# Refining a helical minibinder against a PAS domain-containing protein

The target was a PAS domain-containing protein from Alphaproteobacteria, and the sequence used may represent just one domain of it.

Target: MSVTHQSLLDAMDGIAIVLDEELRISQIGKTNWEKFIDDNPPPQDAAPRNLTNESVVGLPITDFFAGDAVRATFGDLFKKVLGGARPAVQIDYRCDAPELRRDMRLSVSPIITGADKRYLLYQSVTLAVQQRPKLPLFCAPVADQEAEDILTLCAICARVAWPIGAPTGAREWIDSAEYYRRDGEEVAVISHGFFEECFARLQDED

The starting binder was a miniprotein of 79 residues.

Starting binder: DLFEILDRLRASEEEAIKEGEELFERLMEAIPSPNRRAIIYYFFKDAIKPGIYRSKGEVKEEFRELLEKVDRRYERSRR

Modelled complex:
């Protein structure tokens, strides 16, 4: 009796995923995957059809990211790791729920097989969780798509660009809880993007 | 420079339309990496869409035309 690849993935902390050379999900650690999805439904307006177990194998990992610019940015980072242009990715980021601040760490590293095929180990672990009053920003969307405006949320730090509709050069990136303390309105549409400093740090070679 | 122009597009400044189109063209021509061209493309789309929502009348149509030009130029860069 031997330790299988699946049993190792199942024993890993957090969300553990093996990505193939096309950045598609090849294997998942099943122990934590279903619990995480149950506890953290995707924030997108479309209900996920089959996010449990075998149904996600074969999907691009970037399907689970929100925002086209965000998907393209992380896809580029992961391709660099896969191709050896970058040794790994390690990013501390926010993955909040309505009542929870969650500080997470994403690690992506290469797996090199005996056939010179390169896979990636994608692992996201929770660093800290803090309870807080509910922030509607992180709830599932309930408003009509004809909203008056669009709120931009950073994929890394969870800050929002405020004020909405600010004149040229006047916007700032504030904590999402601060947005509501400033009497920010609930908006129907969230645009997922990057605070400039967070994007710059992602591009740093260090 | 880039993020400044994007902010002006988000704020639906009519003057930023020409500047944005010119900057986008320069970046599509100058950037050799297809992946990096895609990132820039989506940055522009993410700025132009709020510009469309926030603008009215003829300015809104100018922003829609900018989006169409950006889409076509990006597709051409993909060969």
């Amino acid at each position: 009796m031997s330790v299988t690849h699946q049993s190792l993935l199942d024993a890993m902390d957090g969300i553990a995923i093996v990505l193939d050379e096309e950045l598609r999900i090849s294997q998942i650690g099943k122990t934590n995957w279903e619990k995480f999805i149950d506890d953290n439904p995707p924030p997108q307006d479309a209900a996920p059809r089959n996010l449990t177990n075998e149904s996600v194998v074969g999907l691009p990992i970037t399907d689970f990211f929100a925002g086209d610019a965000v998907r393209a940015t992380f896809g580029d980072l992961f391709k660099k790791v896969l191709g050896g242009a970058r040794p790994a990715v390690q990013i501390d980021y926010r993955c909040d729920a309505p009542e929870l601040r969650r500080d997470m760490r994403l690690s992506v590293s290469p797996i090199i097989t005996g056939a010179d095929k390169r896979y990636l180990l994608y692992q996201s672990v929770t660093l800290a969780v803090q309870q807080r009053p509910k922030l509607p920003l992180f709830c599932a969307p309930v408003a009509d798509q004809e909203a008056e405006d669009i709120l931009t949320l950073c994929a890394i730090c969870a800050r929002v660009a405020w004020p909405i509709g600010a004149p040229t050069g006047a916007r700032e990136w504030i904590d999402s809880a601060e947005y509501y303390r400033r009497d920010g309105e609930e908006v129907a549409v969230i645009s997922h993007g990057f605070f400039e400093e967070c994007f710059a740090r992602l591009q740093d070679e260090d | 420079d880039l993020f400044e122009i994007l902010d002006r597009l988000r704020a639906s400044e009519e003057e930023a339309i020409k500047e944005g189109e010119e900057l986008f063209e320069r970046l599509m021509e100058a950037i050799p990496s297809p992946n990096r061209r895609a990132i820039i493309y989506y940055f522009f789309k993410d700025a132009i869409k709020p510009g469309i929502y926030r603008s009215k009348g003829e300015v809104k149509e100018e922003f829609r035309e900018l989006l169409e030009k950006v889409d076509r130029r990006y597709e051409r860069s993909r060969r």

The site on the target combined a helical surface, including A69, A72, D76, K80 and F199, with loops around I150 and from I164 to R171. The binder met it mainly through helices 1 and 3.

All structures and binding outcomes here were computed, with interfaces assessed on predicted models and nothing measured. Each candidate was made from, and compared with, the best design up to that point, called the parent. Mutations always refer to the binder.

## 1. R36E

Carrying R36E, the binder improved on its parent in predicted binding. R36, on helix 3, had made no consistent contact with the target. The glutamate formed a salt bridge with target K80, although it also lay near the negatively charged D76. The charge reversal probably helped because pairing with the lysine outweighed that repulsion. Elsewhere, binder Y53 gained packing against target A147, while binder R54 lost contact with G165. R36E was carried forward.

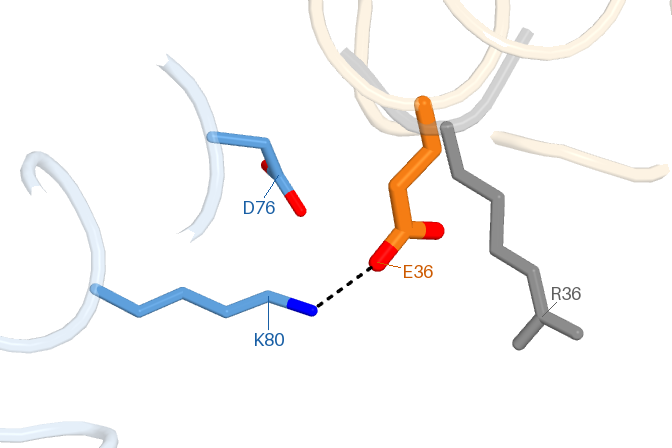
R36E beside target D76 and K80, with the old side chain in gray, the new one in orange and target residues in blue. Throughout, dashed lines are the polar contacts of just the one model drawn; the description keeps to bonds found in a majority of the models.

## 2. I39V+Y53N

The I39V+Y53N candidate was predicted to bind more tightly than the parent. Both positions lie on helix 3. I39 had touched target A72, T73, D76 and F199, and the smaller valine kept the hydrophobic partners A72 and F199. Y53 had rested against target E146, A147 and I150, whereas the asparagine hydrogen-bonded to the backbone of Q145 and A147. A short amide may suit the exposed backbone of this loop, but the two mutations were not tested apart. Both were kept.

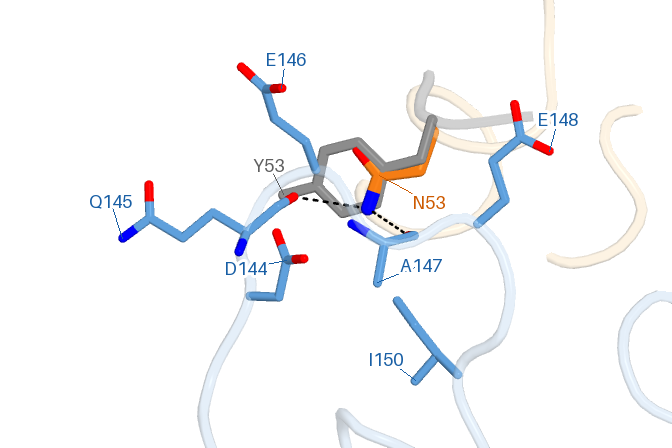
Y53N with target residues D144 through E148 and I150.

## 3. R8K+F43L

Against the parent, R8K+F43L won on predicted affinity. On helix 1, R8 had packed against target T168, which the lysine only grazed. On helix 3, F43 had contacted target A69, F194 and F199, and the leucine retained A69 and F199. Binder V39 also picked up target T73. A smaller hydrophobic residue may have let the helix settle more comfortably, though the contacts offered no clear explanation and neither mutation can be credited alone. This candidate became the parent.

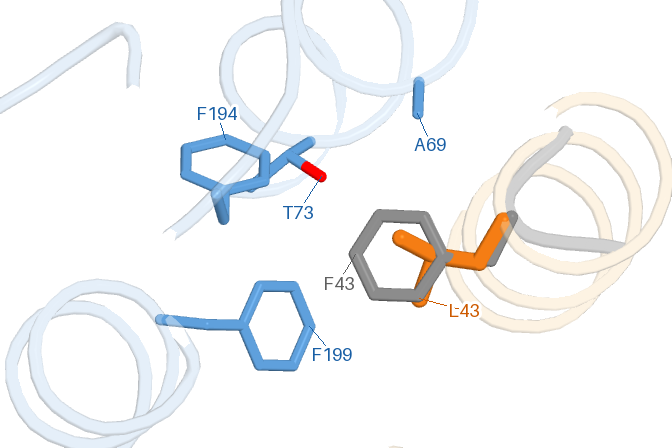
F43L with target A69, T73, F194 and F199.

## 4. F3Q+P50I

With F3Q+P50I, predicted binding was essentially unchanged. F3, on helix 1, had lain against target E196 and F199, and the glutamine kept only E196, giving up an aromatic partner. On helix 3, isoleucine packed against target I150 as the proline had. Nearby, binder N53 gained contact with I150 and binder R54 hydrogen-bonded to its backbone. A loss at one site could have offset a gain at the other, or both mutations could have been neutral. The parent was retained.

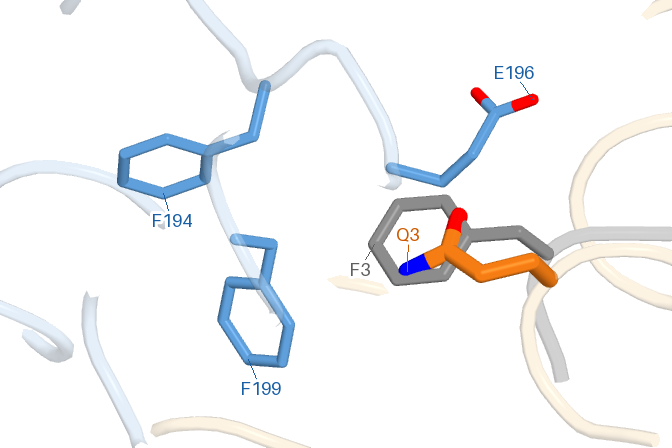
F3Q with target F194, E196 and F199.

## 5. K8M

The K8M candidate was expected to bind about as tightly as the parent. Methionine packed against target T168, where the lysine on helix 1 had made only glancing contact. Neither the added packing nor the removal of the charge seemed to matter much, suggesting a tolerant position. K8 stayed.

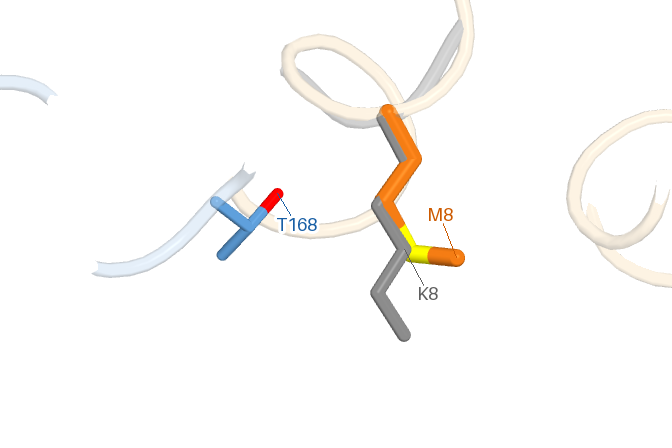
K8M beside target T168.

## 6. A11V+E36D

Compared with the parent, A11V+E36D lost on predicted affinity. A11, on helix 1, had brushed target A166 and P167, while the bulkier valine pressed against G165 and R171. At position 36, aspartate preserved the salt bridge to target K80 and remained close to D76, but no longer packed against the lysine. Crowding at the loop or the shorter acid could have been responsible. Neither mutation was kept.

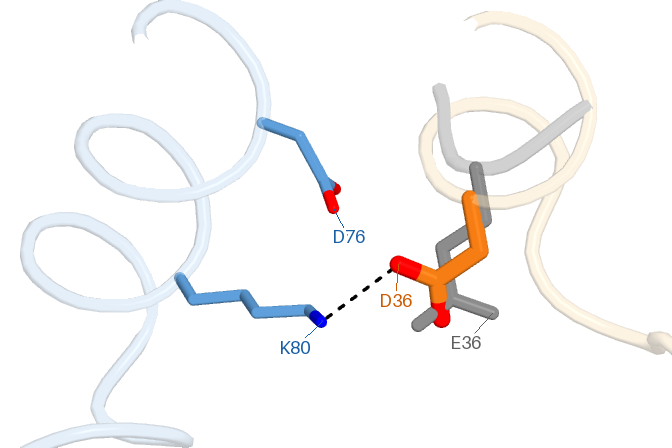
E36D with target D76 and K80.

## 7. A11R

Carrying A11R, the binder was severely impaired in predicted binding. The arginine made much more contact than the alanine, packing along target G165, A166 and P167 and hydrogen-bonding to T168 and the backbone of A166. However, it brought a positive charge near target R171, and binder N53 lost its hydrogen bond to the A147 backbone. Repulsion, or a poor fit for so large a side chain, plausibly outweighed the new interactions. A11 was retained.

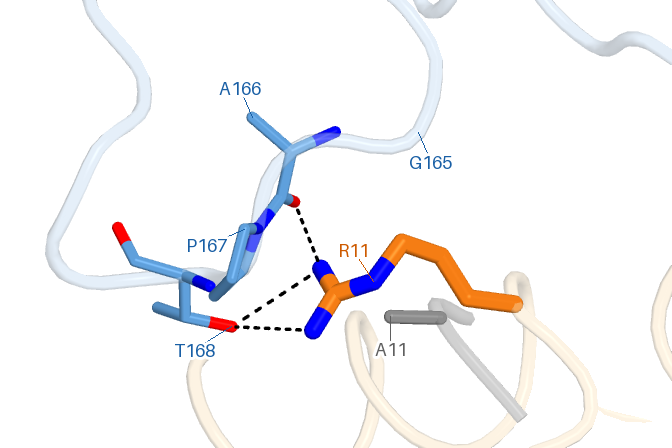
A11R with target G165, A166, P167 and T168.

## 8. A11P+R54H

The A11P+R54H candidate was predicted to bind less tightly than the parent. Proline packed against target P167, but it lacks a backbone NH and may have strained helix 1. On helix 3, R54 had hydrogen-bonded to the backbone of target E148 and touched G165. Histidine contacted I164 and G165 without that bond. Binder P50 also lost target I150, and V39 lost T73. Either mutation could have unsettled the interface, and both were dropped.

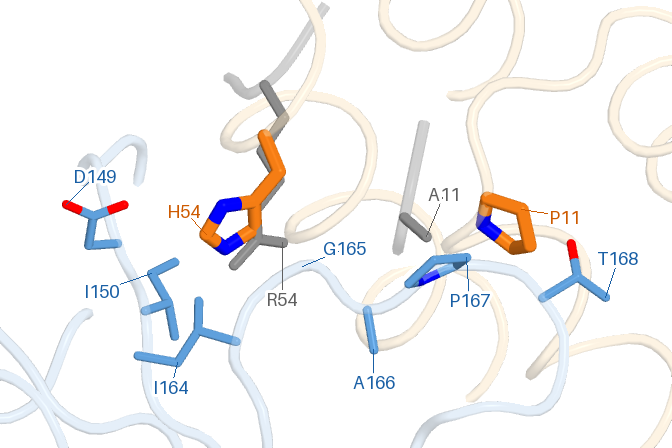
R54H and A11P with target D149, I150 and I164 through T168.

## 9. E36D+K56N

Against the parent, E36D+K56N lost heavily on predicted affinity. Aspartate again kept the salt bridge to target K80 while giving up the packing that glutamate had supplied. Position 56, in a binder loop, had no lasting target contact as either lysine or asparagine. These modest differences did not explain so large a drop. Both candidates containing E36D had fared worse, which cast suspicion on it, but each carried another mutation. The parent stood.

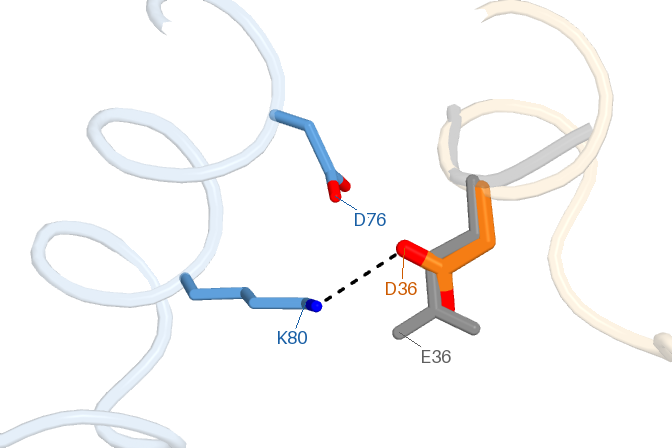
E36D beside target D76 and K80.

## 10. L43W+R54K

With L43W+R54K, predicted binding was far poorer than the parent's. The complex could not be modelled with confidence, so no new contacts could be assigned. L43 had sat against target A69 and F199, where tryptophan may simply have been too large. Lysine preserved the charge of R54 but lacked the guanidinium group, which might have mattered for the hydrogen bond to the target's E148 backbone. Both explanations remained conjecture, and neither mutation was adopted.

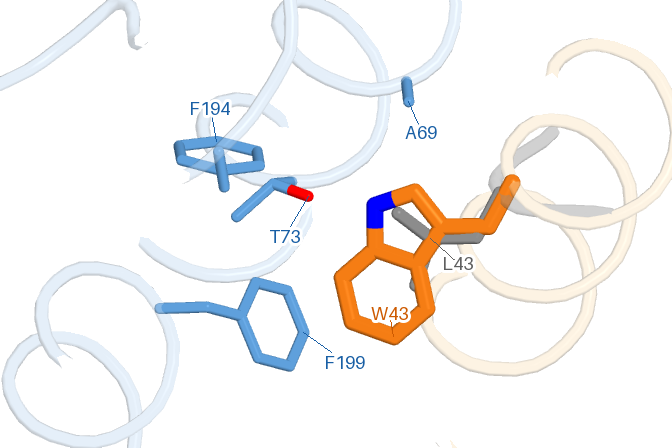
L43W laid onto the parent's pose, with target A69, T73, F194 and F199.

## 11. A38K+P50V

The A38K+P50V candidate was modelled as binding more tightly than the parent. Both positions are on helix 3. Lysine, like alanine, only skimmed target A72, and valine packed against I150 as proline had. The gains appeared at other binder residues: V39 reached target D76, D46 hydrogen-bonded to the A69 backbone, and N53 packed against I150. Removing proline may have relaxed the helix, although the earlier pair containing P50I had brought no net gain, and A38K may have contributed. Both mutations were carried forward.

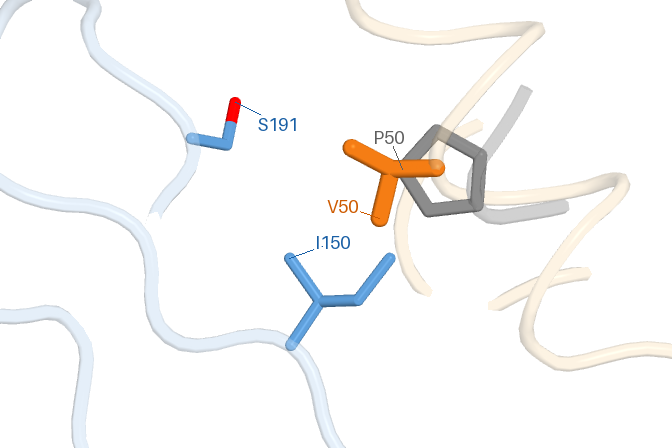
P50V with target I150 and S191.

## 12. L43I

Relative to the parent, L43I lost on predicted affinity. Isoleucine kept the contact with target F199 but not with A69, and binder D46 lost its hydrogen bond to the A69 backbone. Since leucine and isoleucine are isomers, shape was the likely cause: branching close to the backbone may have altered how helix 3 lay against the target. L43 stayed.

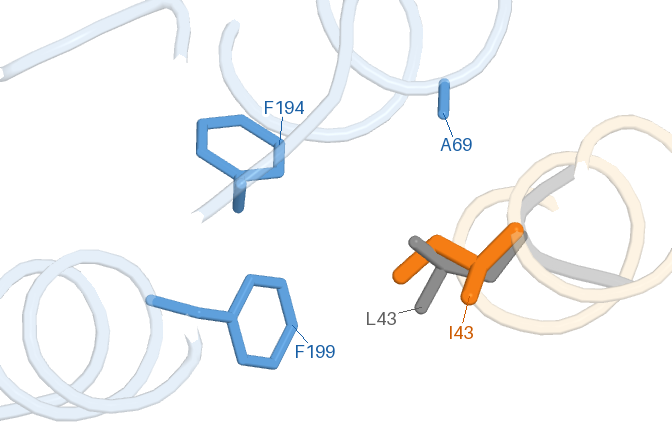
L43I with target A69, F194 and F199.

## 13. N35F

Carrying N35F, the binder was weaker in predicted binding. N35, on helix 3, had rested against target D76, and the phenylalanine touched both D76 and K79. The wider contact placed a hydrophobic ring against charged residues, which probably made poorer neighbours for it than for a small amide. N35 was retained.

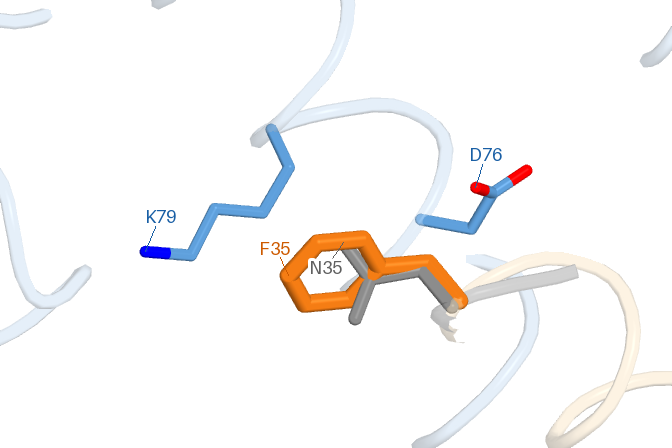
N35F with target D76 and K79.

## 14. E13L+K38I

The E13L+K38I candidate was predicted to bind about as well as the parent. E13, in a binder loop, had hydrogen-bonded to target T168, including its backbone. Leucine could not do this and merely brushed P167. Isoleucine at position 38 remained as marginal to target A72 as lysine had been. The hydrogen bonds thus seemed dispensable, unless K38I had compensated for their loss. The parent was unchanged.

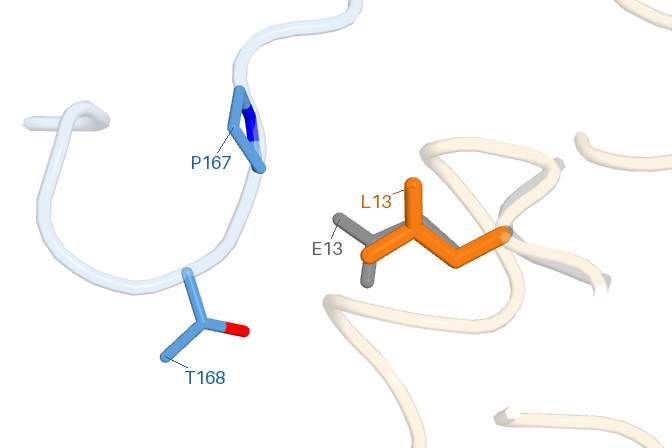
E13L with target P167 and T168.

## 15. E4R+L43M

Against the parent, E4R+L43M tied on predicted affinity. Position 4, on helix 1, made only slight contact with target T168 whichever charge it carried. Methionine at 43 packed against target F199 but lost A69, and binder V39 lost D76. Isoleucine had also lost A69, so that contact alone was unlikely to explain its penalty. The flexible methionine spared binder D46's hydrogen bond, which may have been the difference, though E4R could have masked a cost. Neither mutation was kept.

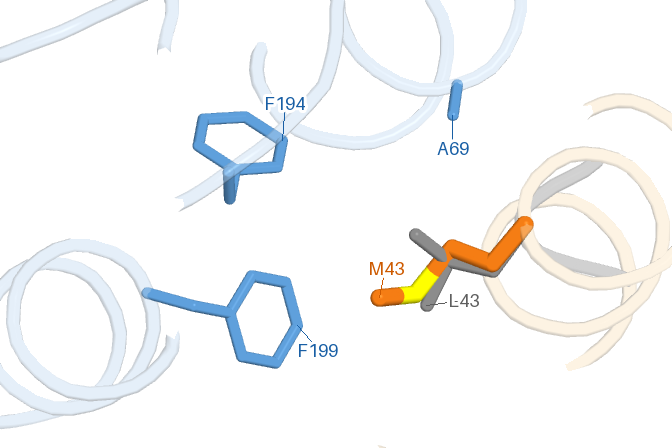
L43M with target A69, F194 and F199.

## The final design

The best design was candidate 11, carrying R8K+R36E+A38K+I39V+F43L+P50V+Y53N. Its predicted binding was far better than that of the starting binder, and its interface was modelled with confidence.

Final binder: DLFEILDKLRASEEEAIKEGEELFERLMEAIPSPNERKVIYYLFKDAIKVGINRSKGEVKEEFRELLEKVDRRYERSRR

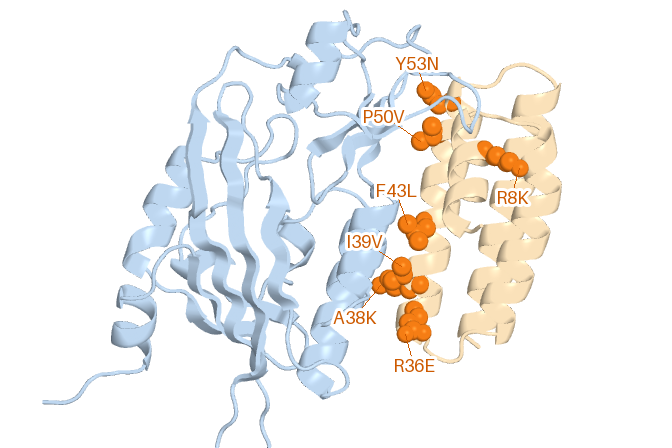
The whole final complex, with the target in pale blue, the binder in pale orange and side chains that differ from the start as orange spheres.

## What this target wants from a binder

The predictions favor an interface carried by binder helix 3, with medium-sized hydrophobic residues at its centre. V39 covered target A72 and F199, while L43 met A69 and F199. Y42, which was never varied, lay against target D68 and A69, and F3 from helix 1 joined the aromatic patch at F194 and F199. At position 43, leucine was preferred to isoleucine, methionine appeared tolerable, and tryptophan looked risky.

Around this core, the models favor glutamate at 36 to pair with target K80, and a small polar residue at 35 beside D76. Near target I150 they support V50, N53 and R54, although those positions were only ever changed in pairs of mutations. Binder positions 4, 8, 13 and 38 appeared more forgiving.

The predictions argue for keeping alanine at 11, and especially against putting arginine there, close to target R171. They also disfavor phenylalanine at 35 and, less certainly, shortening E36 to aspartate. Extra contacts did not reliably improve predicted binding when a side chain's shape or charge was ill suited to its neighbours.